The starting design is a 69-residue minibinder that lays its first and third helices against azurin from a Bacteroidota bacterium, whose sequence here may represent a single domain. No assay stands behind this account: the structures and all effects on binding are predictions of a model.

Target: MDDGVRTIEIFGTDDMRFAVAEAGEGLATEGMSKGYMILTAIEAAPGEELRITLNTESMLPATAMSHNWALLALGTDTDGFARASITARENGYISPDYADQVIAHTAMLGAGQTDTITFTVPSEPGEYDYICSFPGHYAGGMVGKLIVQ

Starting design: NEEEEEEEEEEGEKYYKKALPFLDGFMIANNISEEKRKIGYKALKKAKEKGADKEKYMKIIKFMVKVLQ

Modelled complex:
């Protein structure tokens, strides 16, 4: 469907990285994972509508390798969010203690699953963290930046 | 010789830094017993010491996911 909303298709890989199939304006990439370009940052304008589609690309069972994409408010203690979220399985590994600091998030997705979310990019300029909050994945490097400017 | 040993240590260290957080997270997510966790950590440490490459680590990871549950 082409409704004019900027859409970024992201793959979560077995290397615990966010990646994209092709280069695009406003996408920073570095290296390769499973034939995709590792995504390190997304540039966006304040107030822009942004659609994120996450696909989990995995050869492992969902109990071992699942991914979400969770965007945190500016200034959030990302390490703390990741640690607190390890015990939040009943809430898709999103800690309820940080609920007010999560701007947007996908579902937790096992192999072959896809989720699409649409959100309004925050008005405050800055570098916002997004992570995968499945236990161990942030610690393994599954993090990137939404650069609002 | 020293150069070969250093290259093996770098390769093993490289993938260990990725495999360890994965295995730790898997064990937490699946409530793996402390006793079984020790087996997993020992297997990864041994692979690091032997300079295991990516394919070897992936085989170890897949095996551990299968047997530690």
């Amino acid at each position: 469907m082409d409704d004019g909303v900027r859409t970024i298709e992201i793959f979560g890989t077995d290397d615990m990285r966010f990646a994209v199939a092709e280069a695009g304006e406003g996408l920073a990439t570095e290296g390769m994972s499973k034939g995709y370009m590792i995504l390190t940052a997304i540039e966006a304008a304040p107030g822009e509508e942004l659609r994120i589609t996450l696909n989990t690309e995995s050869m492992l069972p969902a109990t071992a390798m699942s991914h979400n994409w969770a965007l945190l408010a500016l200034g959030t203690d990302t390490d703390g969010f990741a640690r607190a979220s390890i015990t939040a399985r009943e809430n898709g590994y999103i800690s309820p203690d940080y609920a007010d600091q999560v701007i947007a998030h996908t579902a937790m997705l096992g192999a072959g699953q896809t989720d699409t979310i649409t959100f309004t990019v925050p008005s405050e300029p800055g570098e916002y963290d997004y992570i995968c909050s499945f236990p161990g994945h942030y610690a393994g490097g599954m993090v990137g930046k939404l650069i609002v400017q | 010789n020293e150069e070969e040993e250093e290259e093996e240590e770098e390769e093993g260290e490289k993938y260990y830094k990725k495999a360890l957080p994965f295995l730790d997270g898997f064990m937490i997510a699946n409530n793996i017993s402390e006793e079984k966790r020790k087996i997993g950590y020992k297997a990864l440490k041994k692979a690091k010491e032997k300079g295991a490459d990516k394919e070897k680590y992936m085989k170890i990871i897949k095996f551990m996911v299968k047997v530690l549950q």

The binder's first helix covers a largely nonpolar, loop-rich surface. Its F22 lies against target M16, L60, A64 and M65, while P21, F26, I28 and A29 meet neighboring residues, and K18 and N30 form hydrogen bonds to the target backbone. From the third helix, V65 rests on target P61 and A64, and K54 forms a salt bridge with target D15. Replacements are always made in the binder, and each variant is compared with the best design so far.

The first variant changes K to V at position 62, in the third helix, where the lysine grazes target L60. The predicted effect is unfavorable for binding, and the variant is dropped. Valine also grazes L60, so the contacts do not explain the loss, although valine's lower helix propensity may contribute.

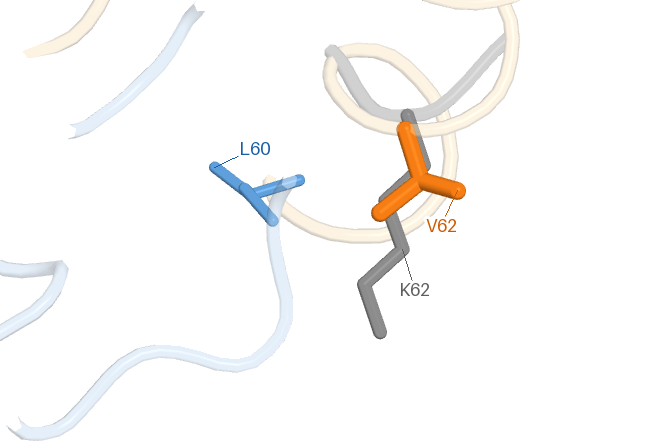
K to V at position 62 beside target L60, with the old side chain gray, the new one orange and target residues blue. These views use one predicted model apiece and draw its polar contacts as dashes; the description keeps to bonds found in a majority of the models.

The next combines P to M at position 21, G to N at 25 and A to L at 29. The proline rests on target A139 and G140, the glycine skims P135 and G136, and the alanine meets F134. So edited, the binder is predicted to bind much less strongly. No reliable placement emerges; larger side chains may crowd the target's 134–136 loop, but the replacements cannot be judged separately here.

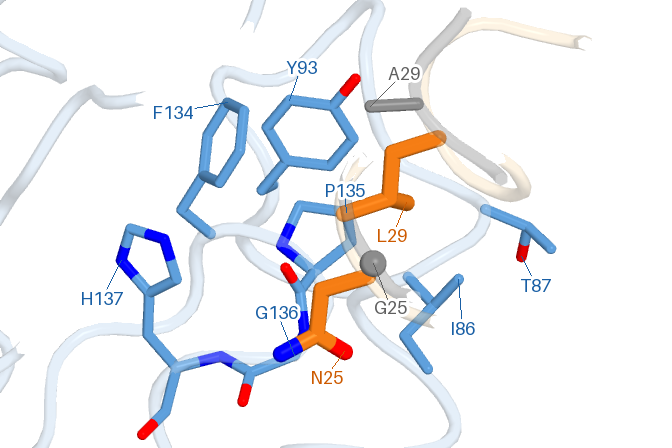
A to L at 29 and G to N at 25, overlaid on the earlier pose near target F134, P135 and G136.

Another variant changes F to H at position 22, G to A at 25 and N to Y at 30. F22 covers target M16, L60, A64 and M65, G25 lies near P135 and G136, and N30 hydrogen-bonds to the T63 backbone. Predicted affinity is greatly diminished. Histidine keeps M16 and bonds to the A64 backbone, alanine reaches I86 and P135, and tyrosine lies against R89. These additions apparently do not make up for the lost T63 bond and thinner nonpolar cover, including binder F26's departure from A64.

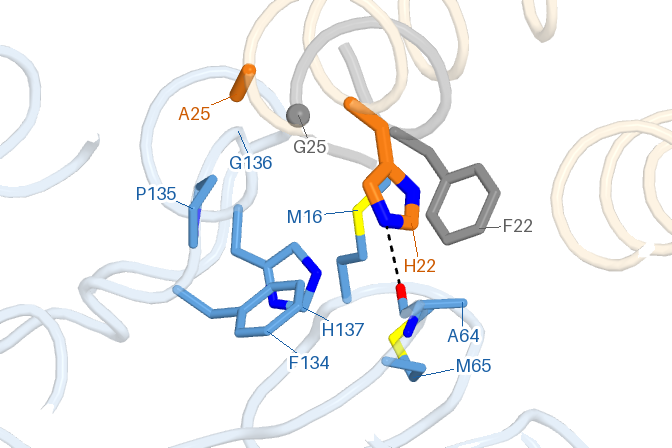
F to H at 22 and G to A at 25, with target M16, A64, M65 and P135.

I to K at position 28 replaces the side chain that leans on target I86. The prediction makes this a heavy loser for binding. The binder has no dependable pose, plausibly because a charged, flexible lysine is a poor substitute in a contact between two isoleucines.

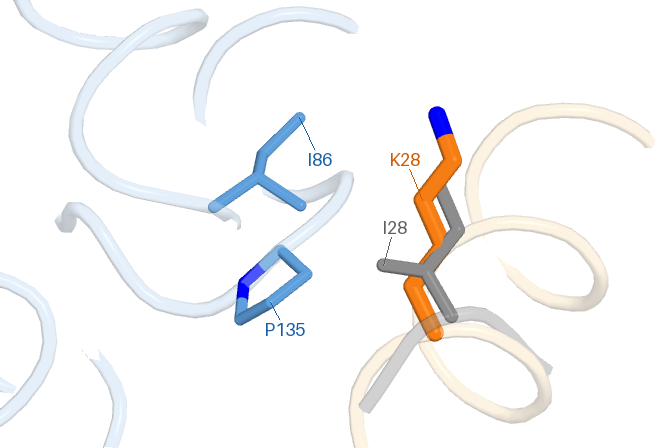
I to K at 28, with target I86 and P135.

K to S at position 18, F to E at 22 and I to D at 28 come together. K18 lies against target D15 and M16 and bonds to the backbones of D15 and G140, F22 covers the patch around M16, and I28 meets I86. All told, the variant is predicted to bind far more weakly. Its position on the target is unresolved, as might be expected when carboxylates, which are costly to remove from water, face nonpolar surface.

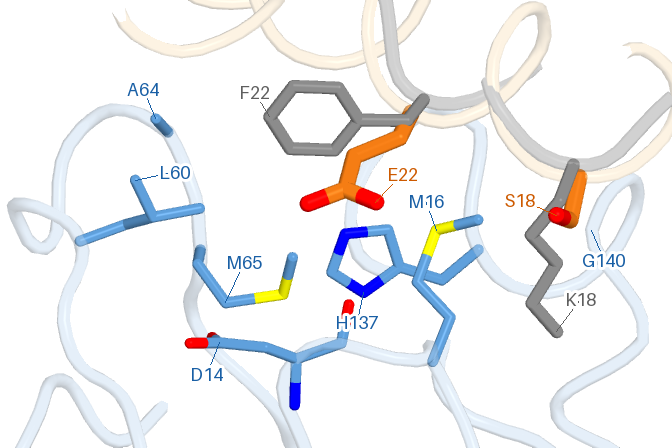
F to E at 22 and K to S at 18, overlaid on the earlier pose near target M16, L60, M65 and G140.

F to N at position 26 removes the ring resting on target A64. In the model, this appears severely detrimental to binding. No convincing complex forms, suggesting that the phenylalanine supplies nonpolar bulk, for the interface or the binder's own fold, that a small amide cannot.

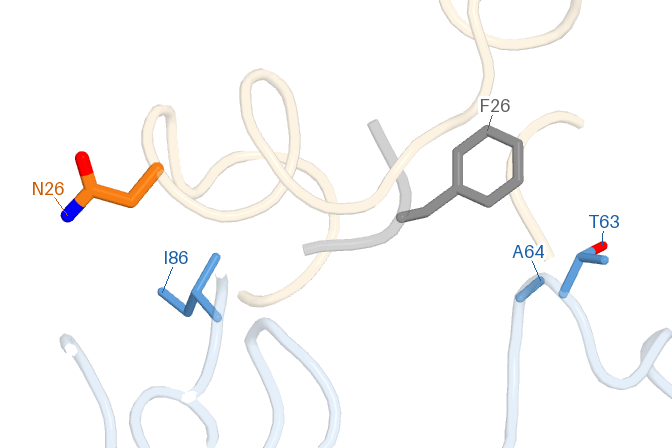
F to N at 26, overlaid on the earlier pose near target T63, A64 and I86.

The next variant carries K to L at position 18, F to S at 22 and G to A at 25. The original residues respectively bond to the target backbone at D15 and G140, cover the M16 patch, and skim P135 and G136. The computed effect on binding is strongly unfavorable. The binder sits differently, with leucine against target D79, A82, R83 and Y138, alanine on I86, and serine making only glancing contact. Losing both the hydrogen bonds and the ring probably leaves too little to hold the original arrangement.

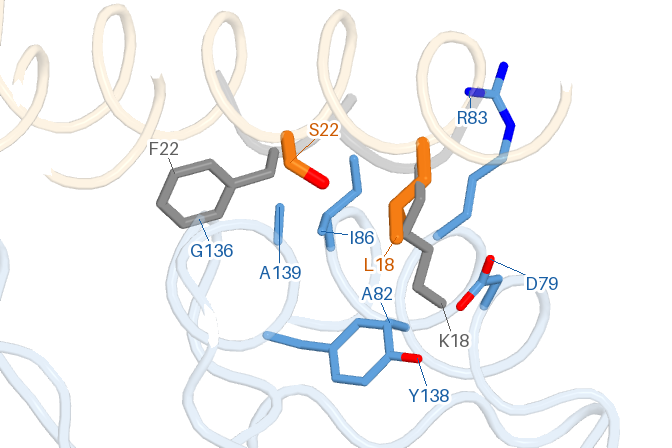
K to L at 18 and F to S at 22, with the old binder overlaid on the new pose near target D79, A82, R83 and Y138.

F to M at position 22, F to N at 26 and V to F at 65 alter all the residues that rest on target A64, of which V65 also meets P61. With these replacements, the binder is expected to bind much less strongly. Methionine keeps only target M16 and M65, N26 bonds to the T63 backbone, and F65 keeps A64 but not P61. Binder N30 switches from T63 to R89, and binder M58 reaches L60. The replacement at 26, already damaging alone, may account for much of the loss.

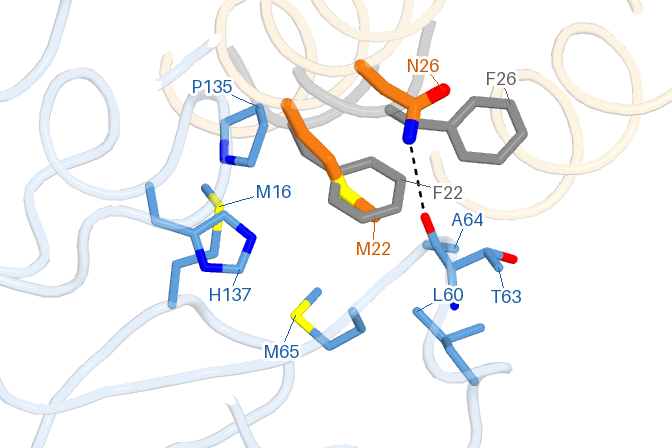
F to M at 22 and F to N at 26, with target M16, T63, A64 and M65.

A to L at position 29 is now made alone, enlarging the side chain that meets target F134. Modelled affinity falls steeply, and the binder cannot be placed with confidence. The helix probably approaches F134 too closely to admit leucine, which could also suffice to explain the earlier variant containing it.

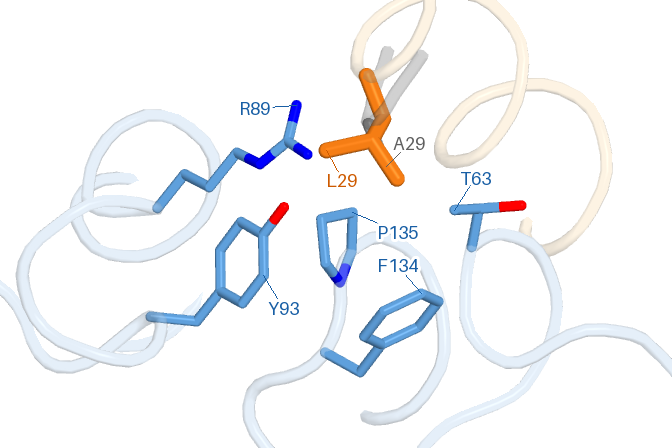
A to L at 29, with target R89, Y93, F134 and P135.

P to Y at position 21 changes the residue lying over target A139 and G140. By prediction, this is a winner for binding, and it becomes the best design so far. Tyrosine touches the same residues. Their small size may leave room for a flat ring to cover them more fully, and removing proline restores a backbone NH within the binder's helix; either could help.

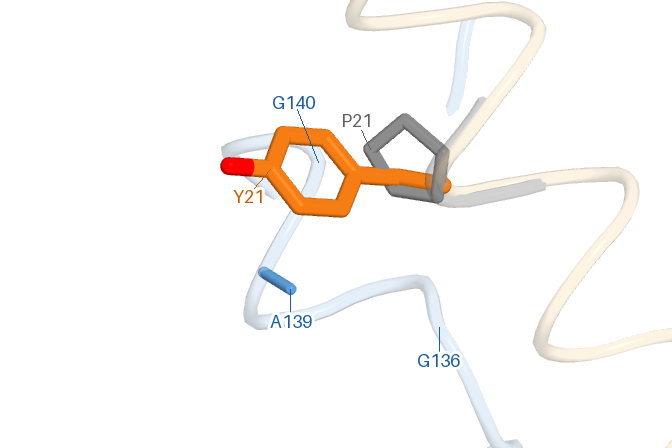
P to Y at 21, with target G136, A139 and G140.

With Y21 in place, K to R at position 18 replaces the lysine that bonds to the backbones of target D15 and G140, touches M16 and sits near the like charge of R17. On balance, the variant is predicted to bind about as well, and it is not retained. Arginine gives up the backbone bonds and M16 for a salt bridge with D15, still close to R17, in what looks like an even exchange.

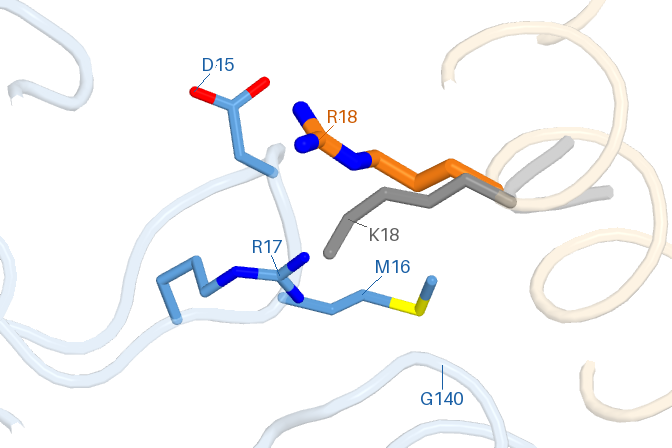
K to R at 18, with target D15, M16, R17 and G140.

Y to L at position 21 is joined by K to V at 62 and V to E at 65. The tyrosine covers target A139 and G140, K62 now rests on L60, and V65 meets P61 and A64. The combination appears highly detrimental to predicted binding, and no pose is well supported. It removes the helpful ring, repeats an unfavorable valine and brings charge to a nonpolar contact, any of which may contribute.

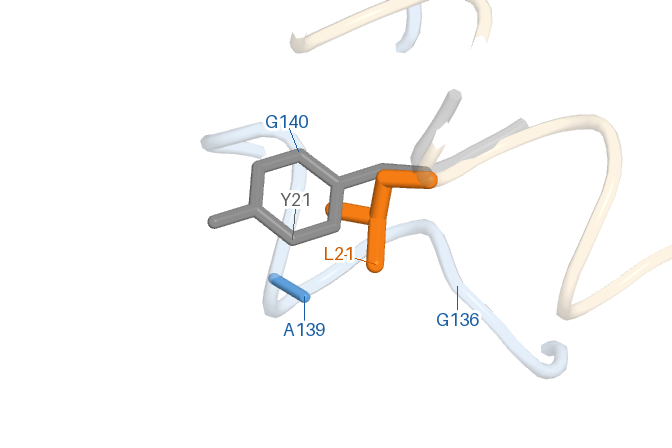
Y to L at 21, overlaid on the earlier pose near target G136, A139 and G140.

K to M at position 18, N to L at 30 and K to F at 62 replace the residues bonded to the target backbone at D15, G140 and T63, along with the lysine on L60. The modelled effect is unfavorable for binding. Methionine lies on target M16, G136 and G140 and phenylalanine on L60, but leucine finds no stable partner. The binder shifts, bringing its K14 and Y15 into contact while Y21 leaves G140 and F22 leaves M16 and L60. The lost hydrogen bonds may have helped keep the helix aligned.

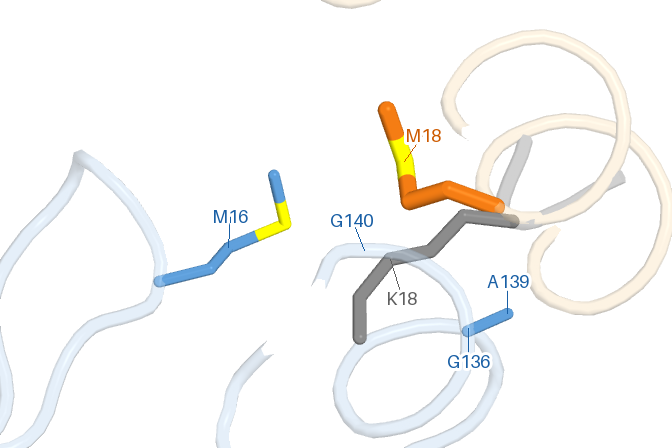
K to M at 18, with the old binder overlaid on the new pose near target M16, G136 and G140.

The next variant has G to Y at position 25, I to T at 28 and K to H at 62, sites that face target P135 and G136, I86, and L60, respectively. Edited this way, the binder is predicted to bind far less strongly. Its placement is uncertain. A ring may not fit where glycine approaches the loop, and threonine offers I86 less nonpolar surface, though neither cause is isolated.

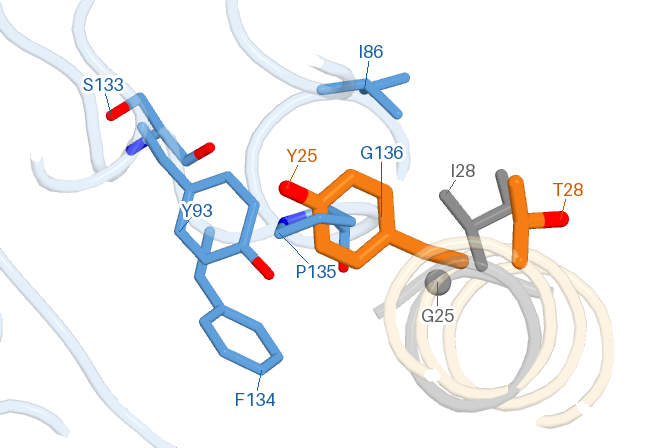
G to Y at 25 and I to T at 28, overlaid on the earlier pose near target I86, P135 and G136.

Y to W at position 21, F to M at 22 and M to T at 58 alter the rings over target A139 and G140 and the M16 patch, plus a methionine that brushes D14 and D15. Computed affinity is sharply diminished. Tryptophan keeps the tyrosine's partners and binder I28 gains P135, but M22 misses L60 and A64, and threonine makes no lasting contact. Reduced coverage at 22 may contribute, but the contacts alone do not assign the loss.

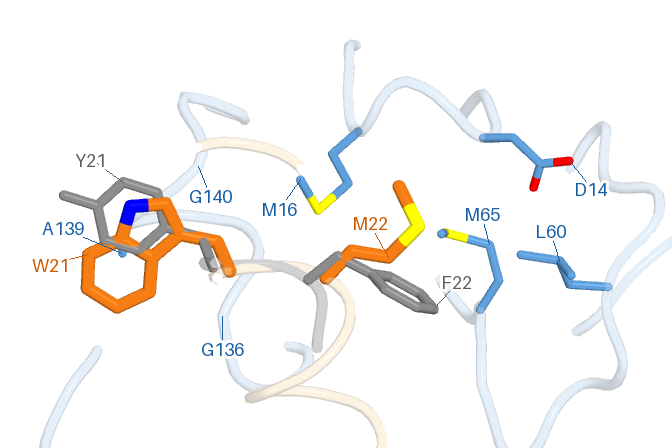
F to M at 22 and Y to W at 21, with target M16, M65, A139 and G140.

F to L at position 22, F to Y at 26 and V to Y at 65 again alter the group around target A64, whose reach extends to M16, L60, P61 and M65. This set is a decided loser for predicted binding. Leucine retains only M16, Y26 lies on T63 and A64, and Y65 trades P61 for L60, while binder K18 loses its bond to G140. The side chains remain largely hydrophobic, so their shapes probably fit less well together.

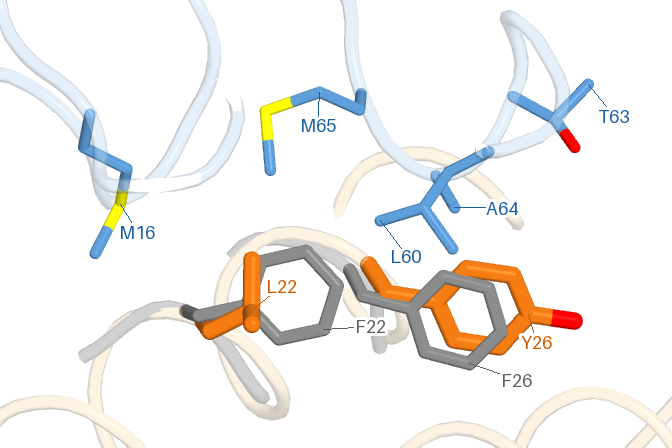
F to L at 22 and F to Y at 26, with target M16, L60, T63, A64 and M65.

A to T at position 29 modestly enlarges the residue against target F134. Overall, the variant is expected to bind much more weakly. Threonine still touches F134, so no missing contact explains this. Taken with the leucine result, it suggests a space too tight for a branched side chain.

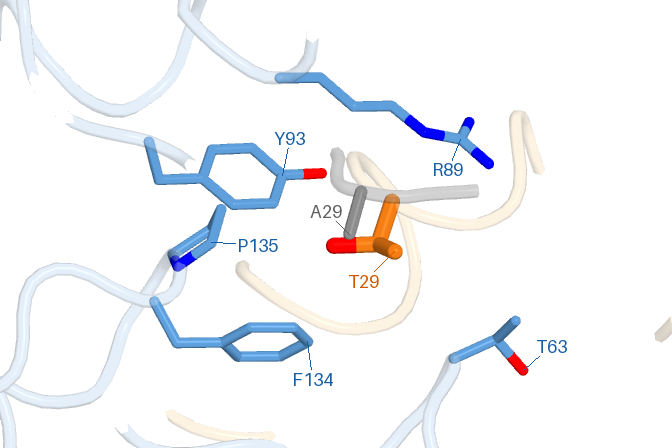
A to T at 29, with target R89, Y93, F134 and P135.

K to R at position 18 returns with N to D at 31 and M to E at 58. K18 bonds to the target backbone at D15 and G140, N31 in a binder loop grazes R89, and M58 brushes D14 and D15. In the prediction, the combination appears beneficial to binding, and it becomes the best design so far. R18 forms a salt bridge with target D15, D31 with R89 and E58 with K34, although E58 is also near D15 and binder K54 near K34. Since arginine alone was neutral, the acidic residues likely supply the gain, but their shares are unknown.

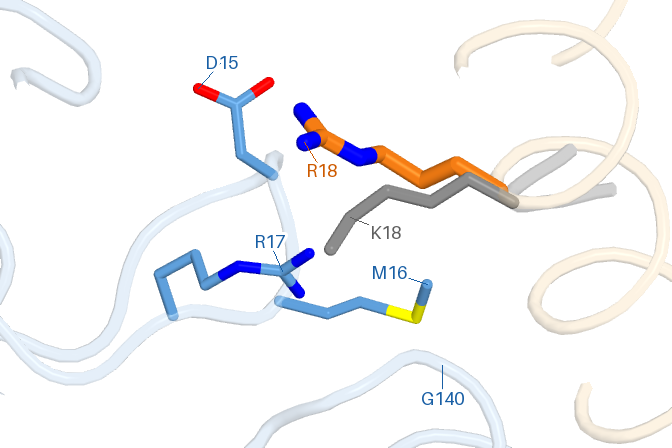
K to R at 18, with target D15, M16, R17 and G140.

F to I at position 22 replaces the ring over target M16, L60, A64 and M65. The predicted effect is roughly neutral for binding, so phenylalanine stays. Isoleucine keeps M16 and M65, while binder Y21 gains M16 and binder I61 gains L60. These neighbors seem to compensate, so an aromatic ring is not essential here in this background.

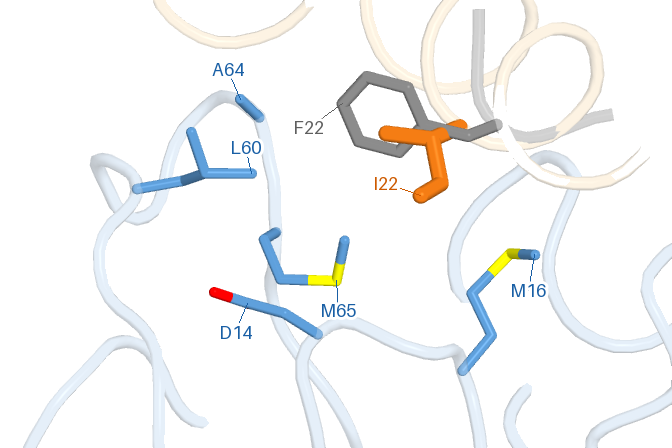
F to I at 22, with target M16, L60, A64 and M65.

The best design overall carries K to R at position 18, P to Y at 21, N to D at 31 and M to E at 58. It is predicted to bind far better than the starting design, with a confidently modelled interface.

Final design: NEEEEEEEEEEGEKYYKRALYFLDGFMIANDISEEKRKIGYKALKKAKEKGADKEKYEKIIKFMVKVLQ

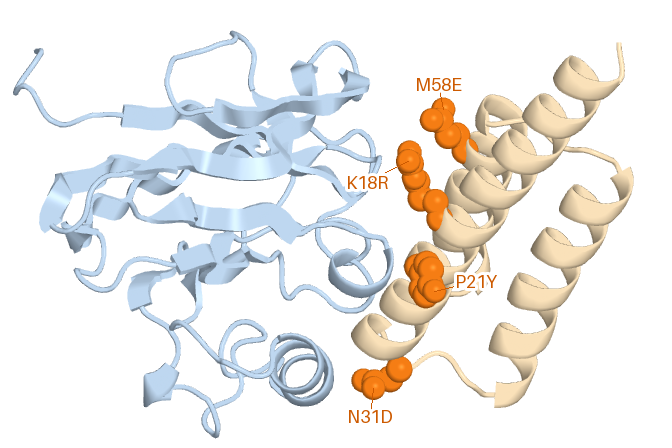
The final complex, with the target pale blue, the binder pale orange and side chains that differ from the start as orange spheres.

For this target, the predictions favor a closely fitted nonpolar face on the binder's first helix. Tyrosine suits position 21, over target A139 and G140, and phenylalanine or isoleucine suits 22, over M16 and M65. F26 against target A64 and I28 against I86 are best preserved, as is the small A29 against F134. G25, N30 with its bond to the target's T63 backbone, and V65 on P61 and A64 also seem worth keeping, although they were changed only in combinations.

Around this face, the predictions favor complementary charges: lysine or arginine at 18 and lysine at 54 toward target D15, and the pair D31 and E58 toward target R89 and K34. Lysine is preferred to valine at 62, beside target L60. They disfavor polar or charged substitutes for the hydrophobic residues at 26 and 28, added bulk at 29, and combinations that strip the nonpolar cover or hydrogen bonds from several sites at once.